# Antibody Fv variants against UniProt O27280

The target is the protein with UniProt accession O27280: MDSMNVPEVLEIKRIVEESESVKTFIFSWDFRREVRPGQFVMVWDFRDEKPMSVSLIDPVRSEIGISIRRVGEFTDRVHGLSEGDLLGIRGPYGRGFELMGRDILLVGGGIGMAPLAALADEATARGMRVDALVAARTADELLFLDRLEAAGVNISTCTDDGSCGFKGFAHERLLTLEENHDMAAVCGPEPMMFQVMRILDERDVPAQLSLERYMKCAVGICGQCCLDDTGFRVCAEGPVFWSQELSRVREFGRYRRDPAGRRVPW

The starting Fv, numbered sequentially along each chain: VH: QVQLVQSGAEVKKPGSSVKVSCKASGGTFNLDGISWVRQAPGQGLEWMGRIIPNTGRARYAQKFQGRVTITADKSTSTAYMELSSLRSEDTAVYYCARDDQYEGNFDPWGQGTAVTVSS VL: DIQMTQSPSSLSASVGDRVTITCRASQSINGYLSWYQQKPGKAPKLLIYKASSLQSGVPSRFSGSGSGTDFTLTITSLQPEDFATYYCQQSDFDPRTFGQGTKVEIK

Predicted starting complex, target first:
């Protein structure tokens, strides 16, 4: 099976309600298939298949967790499932985050906190100091706060409406935070990531950003996940990119492409 | 700090049913589970089932399947446990507890509701 | 169902003693193990979760250890308020199951 990417059918062991709109689905996992923070999986509900963030990587318990936000027909069906139900999982795919230094900053918006929660676990296990800026529209949408706190992460929050923490956007909160990190990892809405990347570049903080694009094959064949200007395939060369790789991409933060390849503003 | 406050003690006849309430205050009711655990006099702890209030989804220990119904009302932040076809062996203190979705442990617990089943 | 067996079922100890309670699961529970303290007429209180993590507000004289099927709760210097019944609980699979309890009594 080394050349075929066939979904493995797995039983949902546990479902965690992260918010009104986000659930984490936990599966037993054979870690002969290694999983790294920032990699993604394709989730198959026996009708359709979508890329999803891995938010929990626990080799000791032989478990992974996949966090899914309810945003449409596919995710509505998956959110309707129960413990004991089946999903197909293929992967993991893509390039994950690389840890460096002793101090890391995480900047996550909405569901973008999912891969950063997995990274936070790995970073704290290595003895790194971890600061996280967790952003959402409202307090009810802030994800993984209790889990991050239990892991020893230093949390700052911001909400668009000011219902929790700093009132404003993630990049505005970032300007008020400590500047002395060895690296940063960023995941969230692409406009947020663009603004955050700019600030981190000015501070000379090496940054890795996790992008989302439309995916079909997940192994770099179909070209549906390509970035303009460079031809990078998000499923193969990413989804995690260094800020220097993205600085030459005019598309990043300015527009996106729909499944038909048309430019659509953010 | 989340607090769970249960309804008061009840005396019931065999064959009847009892419905115990558990009201949450000071925390997020909808995101974590509520479990029900009972303790007969001088005995240990026995898990009965749980509900996730956000979805209304409940799961029961097989011993109680068919006799227990666990529900939640999100608007009042209250969970309910109803046990039917009561027997003298159902005499116990019934606890609700916040059920951590990741770890499956219980913290905090309600104060308990004593239910006595006697003829 | 996963059977949880505690040992001993009761013990007598003096203030200042080191107390050890063991808990064995009928199968591996992957570290999904918690310890509770219960005093007469009161609800149980969480002490330890994840086998070894101390719950907030619990004195550091309590500690948990173990993995797989075998787990231990240790009280390093018993205090007057520690005389109670202690329960282990697994949460790897439903139904959640408890040990039968260990009563710690004053000698």
């Amino acid at each position: 099976m080394d050349s075929m990417n066939v979904p493995e059918v797995l039983e949902i062991k546990r479902i965690v309600e992260e918010s009104e709109s986000v659930k984490t689905f936990i599966f037993s996992w054979d870690f002969r298939r290694e999983v790294r923070p920032g990699q993604f999986v394709m989730v198959w509900d026996f009708r359709d298949e979508k890329p999803m963030s891995v938010s929990l990587i626990d080799p000791v318990r032989s478990e992974i967790g996949i966090s899914i936000r309810r945003v449409g027909e596919f995710t509505d069906r998956v959110h309707g499932l129960s413990e004991g139900d089946l999903l197909g999982i293929r992967g993991p795919y893509g390039r994950g985050f690389e840890l460096m230094g002793r101090d890391i900053l995480l900047v996550g918006g909405g569901i973008g906190m999912a891969p950063l929660a997995a990274l936070a676990d790995e970073a704290t296990a290595r003895g790194m100091r971890v600061d996280a800026l967790v952003a959402a529209r409202t307090a009810d949408e802030l994800l993984f706060l209790d889990r991050l706190e239990a892991a020893g992460v230093n949390i700052s929050t911001c909400t668009d409406d000011g219902s929790c923490g700093f009132k404003g956007f993630a990049h505005e909160r970032l300007l008020t935070l400590e500047e002395n990190h060895d690296m940063a990892a960023v995941c969230g809405p692409e406009p947020m990531m663009f603004q955050v990347m700019r600030i981190l570049d000015e501070r000379d903080v090496p940054a890795q950003l996790s992008l989302e694009r439309y995916m079909k094959c997940a192994v770099g064949i179909c070209g549906q996940c390509c970035l303009d200007d460079t031809g990078f395939r998000v499923c193969a060369e990413g989804p995690v990119f260094w800020s220097q790789e993205l600085s030459r991409v005019r598309e990043f933060g300015r527009y996106r492409r729909d499944p038909a390849g048309r430019r659509v503003p953010w | 700090q989340v607090q769970l406050v249960q309804s008061g003690a009840e005396v019931k006849k065999p064959g009847s049913s009892v419905k115990v309430s558990c009201k949450a205050s000071g925390g997020t009711f909808n995101l974590d589970g509520i479990s029900w655990v009972r303790q007969a006099p001088g005995q240990g702890l026995e898990w009965m089932g749980r509900i996730i209030p956000n979805t209304g989804r409940a799961r029961y220990a097989q011993k109680f399947q068919g006799r227990v119904t666990i529900t939640a009302d999100k608007s009042t932040s209250t969970a309910y446990m109803e046990l039917s076809s009561l027997r003298s062996e159902d005499t116990a203190v019934y606890y609700c507890a916040r059920d951590d979705q990741y770890e499956g442990n219980f913290d905090p617990w309600g104060q308990g509701t004593a239910v006595t089943v006697s003829s | 169902d996963i059977q949880m067996t505690q040992s001993p079922s009761s013990l007598s100890a003096s203030v200042g003693d080191r107390v050890t309670i063991t808990c064995r699961a009928s199968q591996s529970i992957n570290g999904y193990l918690s310890w509770y303290q219960q005093k007469p007429g009161k609800a149980p209180k969480l002490l330890i979760y994840k086998a070894s993590s101390l719950q907030s507000g619990v004195p550091s004289r309590f500690s948990g250890s173990g993995s797989g099927t075998d787990f231990t709760l240790t009280i390093t210097s018993l205090q007057p308020e520690d005389f109670a019944t202690y329960y282990c609980q697994q949460s790897d699979f439903d139904p959640r199951t408890f040990g039968q309890g260990t009563k710690v009594e004053i000698k």

All structures and binding effects described here are computed predictions, and none is an experimental measurement.

## Heavy-chain CDR-H1 and CDR-H2

Step 1, heavy-chain L31T, is predicted to improve binding. The CDR-H1 leucine rests against target S19, whereas the smaller, polar threonine only grazes target E17 and D146. Threonine may suit these acidic surroundings better, but the contacts do not clearly explain the gain: heavy-chain R50 loses its salt bridge to target E83, and heavy-chain D32 ends up near the like charge of target D146. This variant becomes the working design.

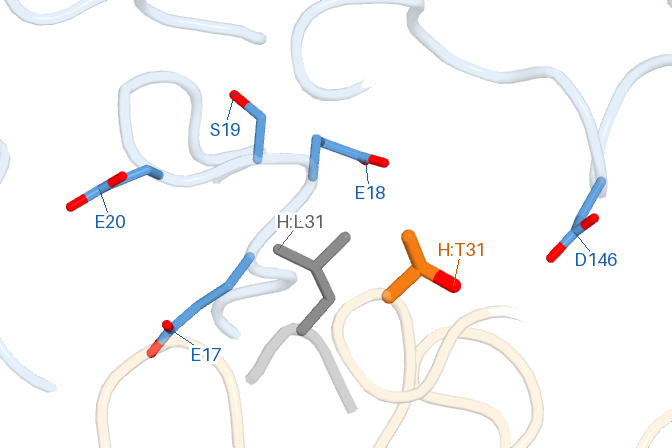
Heavy-chain L31T, with the old side chain in gray, the new one in orange, and target E17, E18, S19, E20 and D146 in blue. Only one of the repeated predictions is pictured each time, with dashes for its possible hydrogen bonds; the discussion ignores those that don't recur across predictions.

Step 2, heavy-chain T55H, is predicted to impair binding. The CDR-H2 threonine touches and hydrogen-bonds to target E17. Histidine does the same and adds a hydrogen bond to target K23, but elsewhere heavy-chain R98 loses a salt bridge to target D146. Fitting the larger ring may cost more across the interface than it gains locally, so threonine stays.

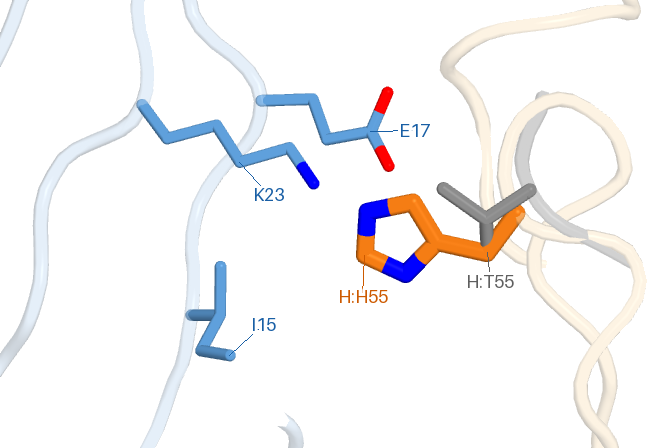
Heavy-chain T55H beside target I15, E17 and K23, with the old binder overlaid on the new pose.

## Light-chain CDR-L2

In step 3, light-chain K50V is predicted to impair binding severely. The lysine makes only glancing contact with target R61, and the valine variant has no reliable modelled placement on the target. Losing so marginal a contact hardly explains this, although valine's branching next to the backbone might sit poorly in the loop. The mutation is dropped.

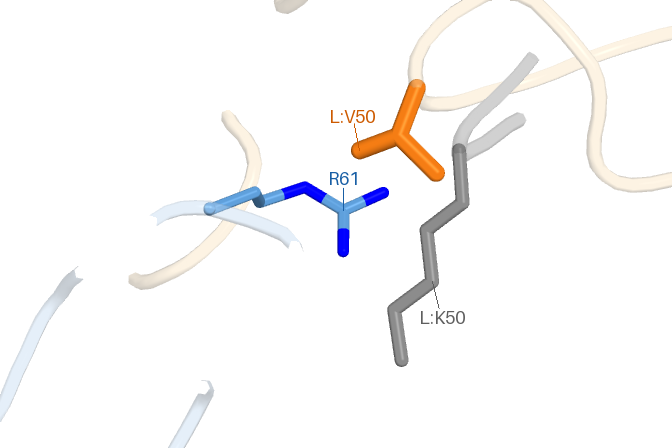
Light-chain K50V near target R61.

Step 4 tries light-chain K50A, and predicted binding improves slightly. Alanine also just brushes target R61, while light-chain N30 now settles against that arginine. Removing a nearby positive charge may help, but valine removes it too, so side-chain shape probably matters as well. Alanine joins the working design.

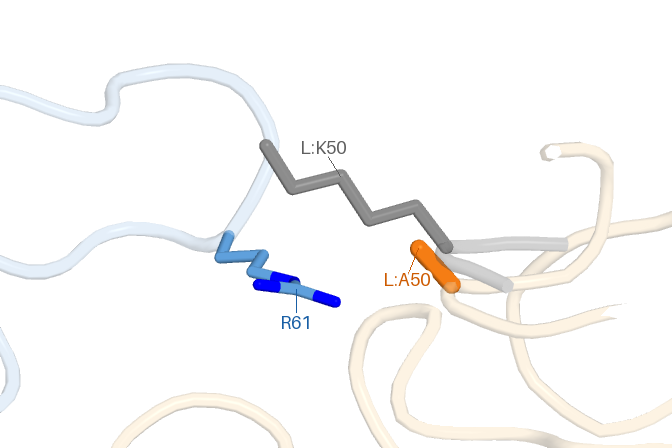
Light-chain K50A near target R61.

## Loops facing the target's strands and R61

Step 5 combines heavy-chain Q101E + light-chain F93L and is predicted to impair binding greatly. Beforehand, the CDR-H3 glutamine lies against target V16 and E17 and hydrogen-bonds to the E17 backbone, while the CDR-L3 phenylalanine contacts target K13. The new complex is too uncertain to interpret. A glutamate beside target E17 could be repelled, but the two mutations cannot be judged separately, and neither is kept.

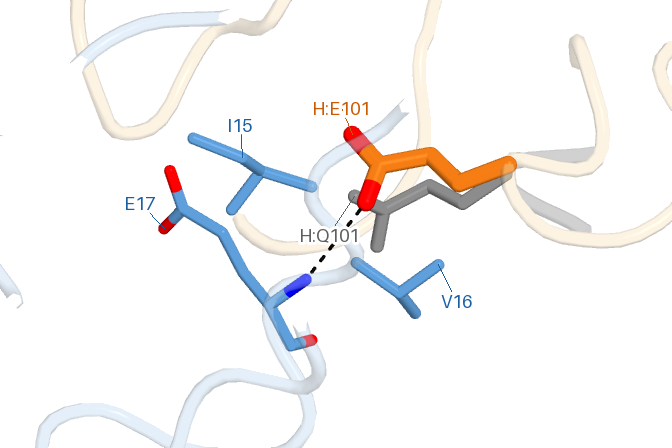
Heavy-chain Q101E with target I15, V16 and E17.

Step 6, heavy-chain R57K + light-chain N30Y, leaves predicted binding about the same. Lysine preserves both the arginine's salt bridge to target E17 and its proximity to the positive target K23. Tyrosine still leans on target R61 but lacks the asparagine's backbone hydrogen bond, while heavy-chain T31 gains a hydrogen bond to target D146. These small trades may cancel, and the working design is unchanged.

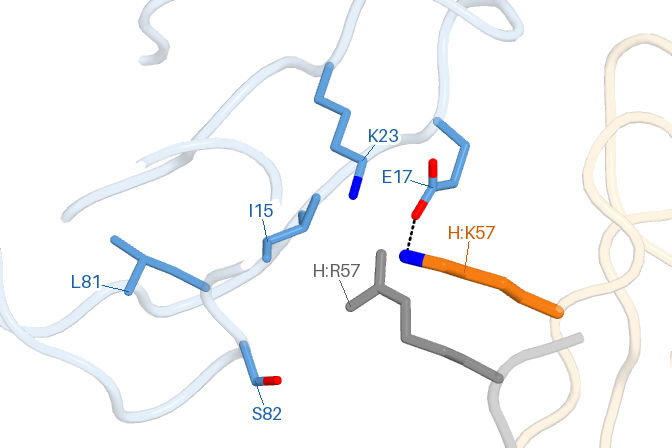
Heavy-chain R57K among target I15, E17, K23, L81 and S82.

With light-chain G31Y + F93Y, step 7 is predicted to improve binding. Light-chain Y31 retains glycine's backbone hydrogen bond to target R61 and adds a ring that covers target V60 and R61. Light-chain Y93 gives up the contact with target K13 and finds no steady partner. Elsewhere, heavy-chain Y102 reaches target L56. The added packing on the target loop is a plausible cause, though this step isolates neither mutation. Both are carried forward.

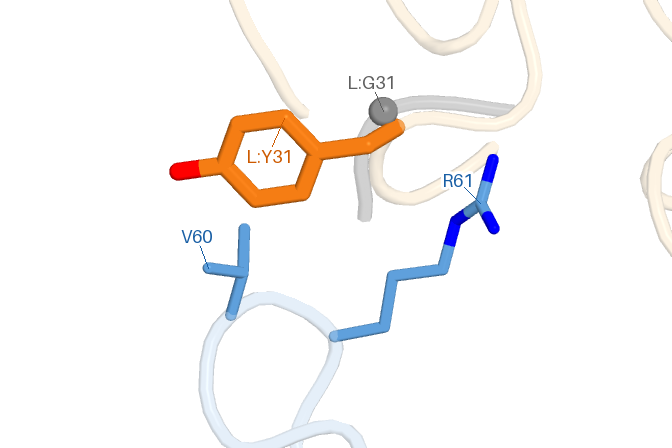
Light-chain G31Y beside target V60 and R61.

Step 8, light-chain N30Q + Y31G, is predicted to impair binding sharply. In the working design both positions touch and hydrogen-bond to target R61, and the tyrosine also contacts target V60. The variant yields no dependable binding geometry. Earlier designs hold a defined interface with glycine here, so the longer glutamine may add to the cost of removing the ring. The pair is discarded.

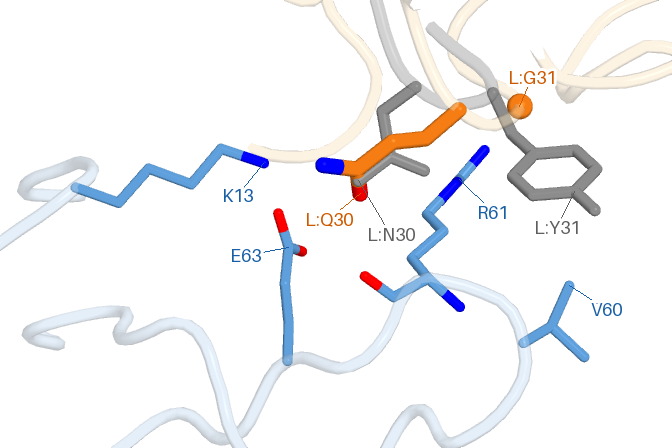
Light-chain N30Q + Y31G with target K13, V60, R61 and E63.

For step 9, light-chain Y31G + Y32F, the prediction is strongly impaired binding. Light-chain Y32 nestles against target R14, R61 and E63 and hydrogen-bonds to R14 and E63. Phenylalanine lacks the hydroxyl for such bonds, and glycine removes the neighboring ring. Both losses could matter, but the new placement is too uncertain to show how. Both tyrosines remain.

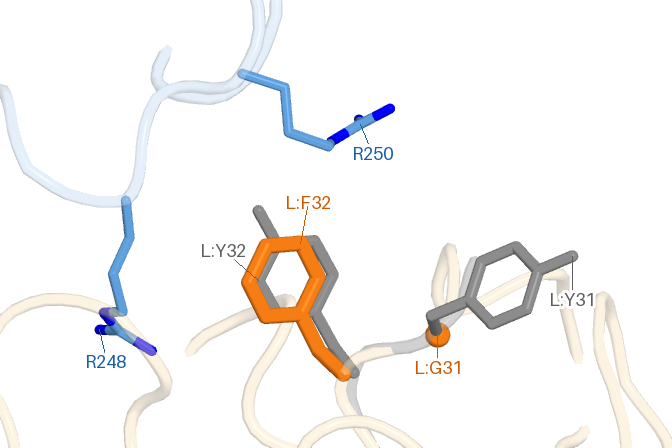
Light-chain Y31G + Y32F, with the old binder overlaid on the new pose and target R248 and R250 drawn.

## Heavy-chain loops around target E18 and D146

Step 10, heavy-chain N54R, is predicted to improve binding. The CDR-H2 asparagine only skims target E18, S19, E20 and D140. Arginine lies along target S19 and D140 and hydrogen-bonds to the backbone of target E18, A139, D140 and L142. Its length and multiple hydrogen-bond donors probably let it bridge two stretches of the target, and its charge suits the acidic neighborhood. It enters the working design.

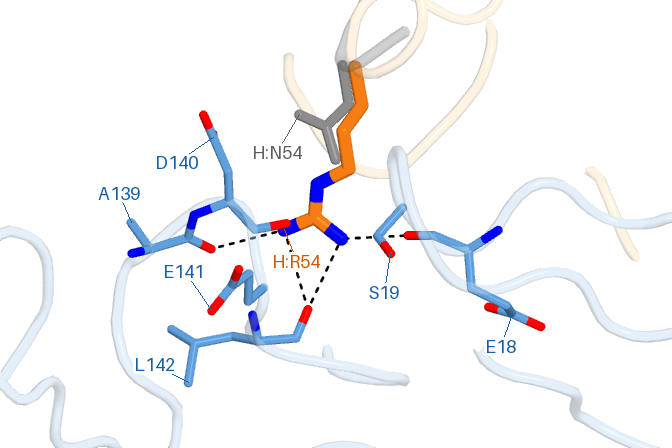
Heavy-chain N54R among target E18, S19, A139, D140, E141 and L142.

Heavy-chain Q101K, in step 11, is predicted to impair binding severely. Glutamine fits against target V16 and E17 and bonds to the E17 backbone, whereas the lysine variant cannot be placed with confidence. An acidic neighbor is evidently not enough reason to add a positive charge. Together with the less clear-cut step 5, this suggests a preference for the neutral amide, which is retained.

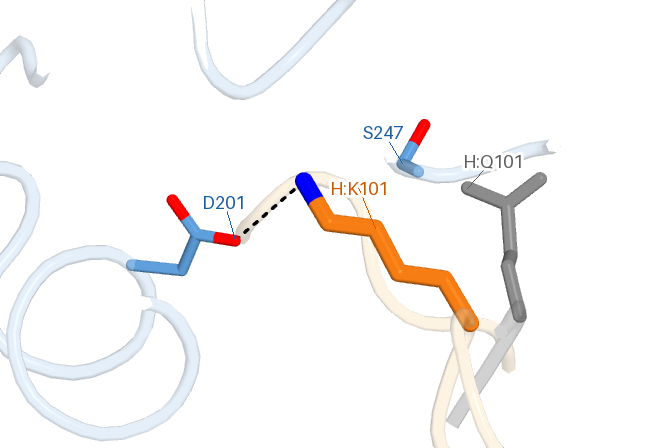
Heavy-chain Q101K, with the old binder overlaid on the new pose and target D201 and S247 drawn.

Step 12 introduces heavy-chain D32Y, which is predicted to improve binding. The CDR-H1 aspartate holds a negative charge close to D146 on a target helix, while tyrosine rests against that residue. Heavy-chain N30 also gains a hydrogen bond to target D146, and heavy-chain T31 now contacts target E18. Exchanging repulsion for packing is the likely benefit, and the mutation is kept.

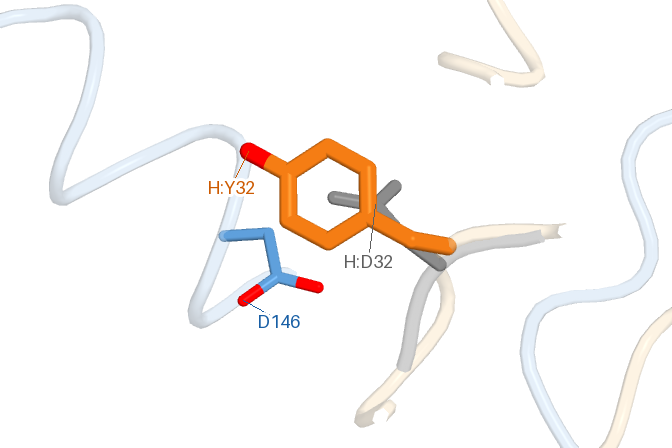
Heavy-chain D32Y beside target D146.

In step 13, heavy-chain Y102N is predicted to impair binding. This CDR-H3 tyrosine spreads across target V16, I26 and L56, and it both touches and hydrogen-bonds to target E18 and R147. Asparagine keeps only some contact with target R147. It seems too short and polar to cover the hydrophobic patch and reach the charged residues around it, so tyrosine stays.

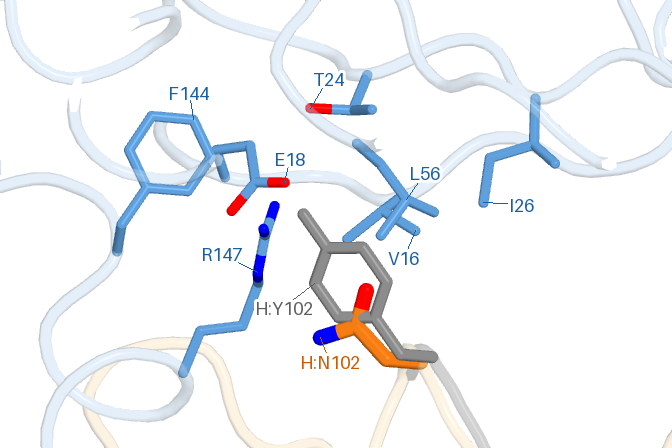
Heavy-chain Y102N with target V16, E18, T24, I26, L56, F144 and R147.

Step 14, heavy-chain N30H, makes little difference to predicted binding. Histidine stays against target D146 but loses the asparagine's hydrogen bond to it. That bond may be worth little, or the ring may compensate. The working design keeps asparagine.

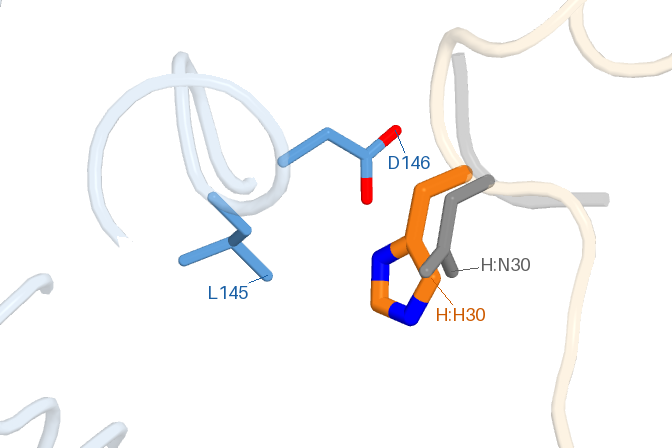
Heavy-chain N30H near target L145 and D146.

## Light-chain CDR-L1

Step 15, light-chain Y31R, is predicted to leave binding essentially unchanged. Arginine preserves the contact with target V60 and the backbone hydrogen bond to target R61, but not the tyrosine's packing against R61. Its long aliphatic stem may stand in for the ring, suggesting that aromaticity is optional here. Tyrosine is retained.

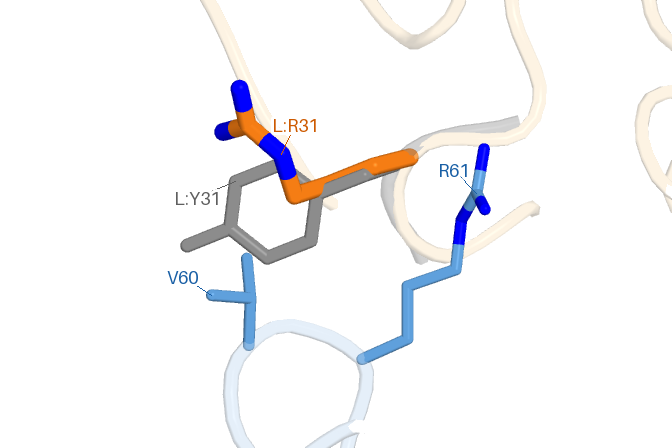
Light-chain Y31R beside target V60 and R61.

## The whole interface

The best design carries heavy-chain L31T + D32Y + N54R and light-chain G31Y + K50A + F93Y. It is predicted to bind far better than the start, and its interface is modelled with confidence.

Its sequence: VH: QVQLVQSGAEVKKPGSSVKVSCKASGGTFNTYGISWVRQAPGQGLEWMGRIIPRTGRARYAQKFQGRVTITADKSTSTAYMELSSLRSEDTAVYYCARDDQYEGNFDPWGQGTAVTVSS VL: DIQMTQSPSSLSASVGDRVTITCRASQSINYYLSWYQQKPGKAPKLLIYAASSLQSGVPSRFSGSGSGTDFTLTITSLQPEDFATYYCQQSDYDPRTFGQGTKVEIK

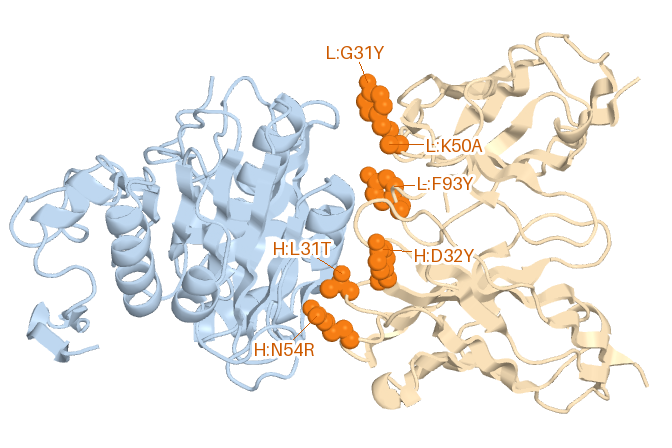
The final complex, with the target in pale blue, the binder in pale orange, and side chains that differ from the start as orange spheres.

In heavy-chain CDR-H3, the predictions favor a neutral glutamine at 101 against the target E17 backbone and a tyrosine at 102 over target V16, I26 and L56. Toward the target's acidic patch, they favor a small polar threonine at heavy-chain 31, an uncharged ring at heavy-chain 32, and an arginine at heavy-chain 54 that reaches the target backbone.

On the light chain, the favored arrangement surrounds target R61, with N30, a tyrosine or arginine at 31 that reaches target V60, and Y32 bonding to target R14 and E63. Alanine has a slight edge at light-chain 50. Modelled salt bridges, untested by these mutations, link heavy-chain R59, K74 and E103 to target E83, D140 and R61 respectively, and light-chain D92 to target K13 and R14.

The predictions argue against an acid facing target D146, histidine at heavy-chain 55, a charge at heavy-chain 101, a short polar residue at heavy-chain 102, and valine at light-chain 50. They also disfavor cutting light-chain 31 back to glycine while altering either neighbor.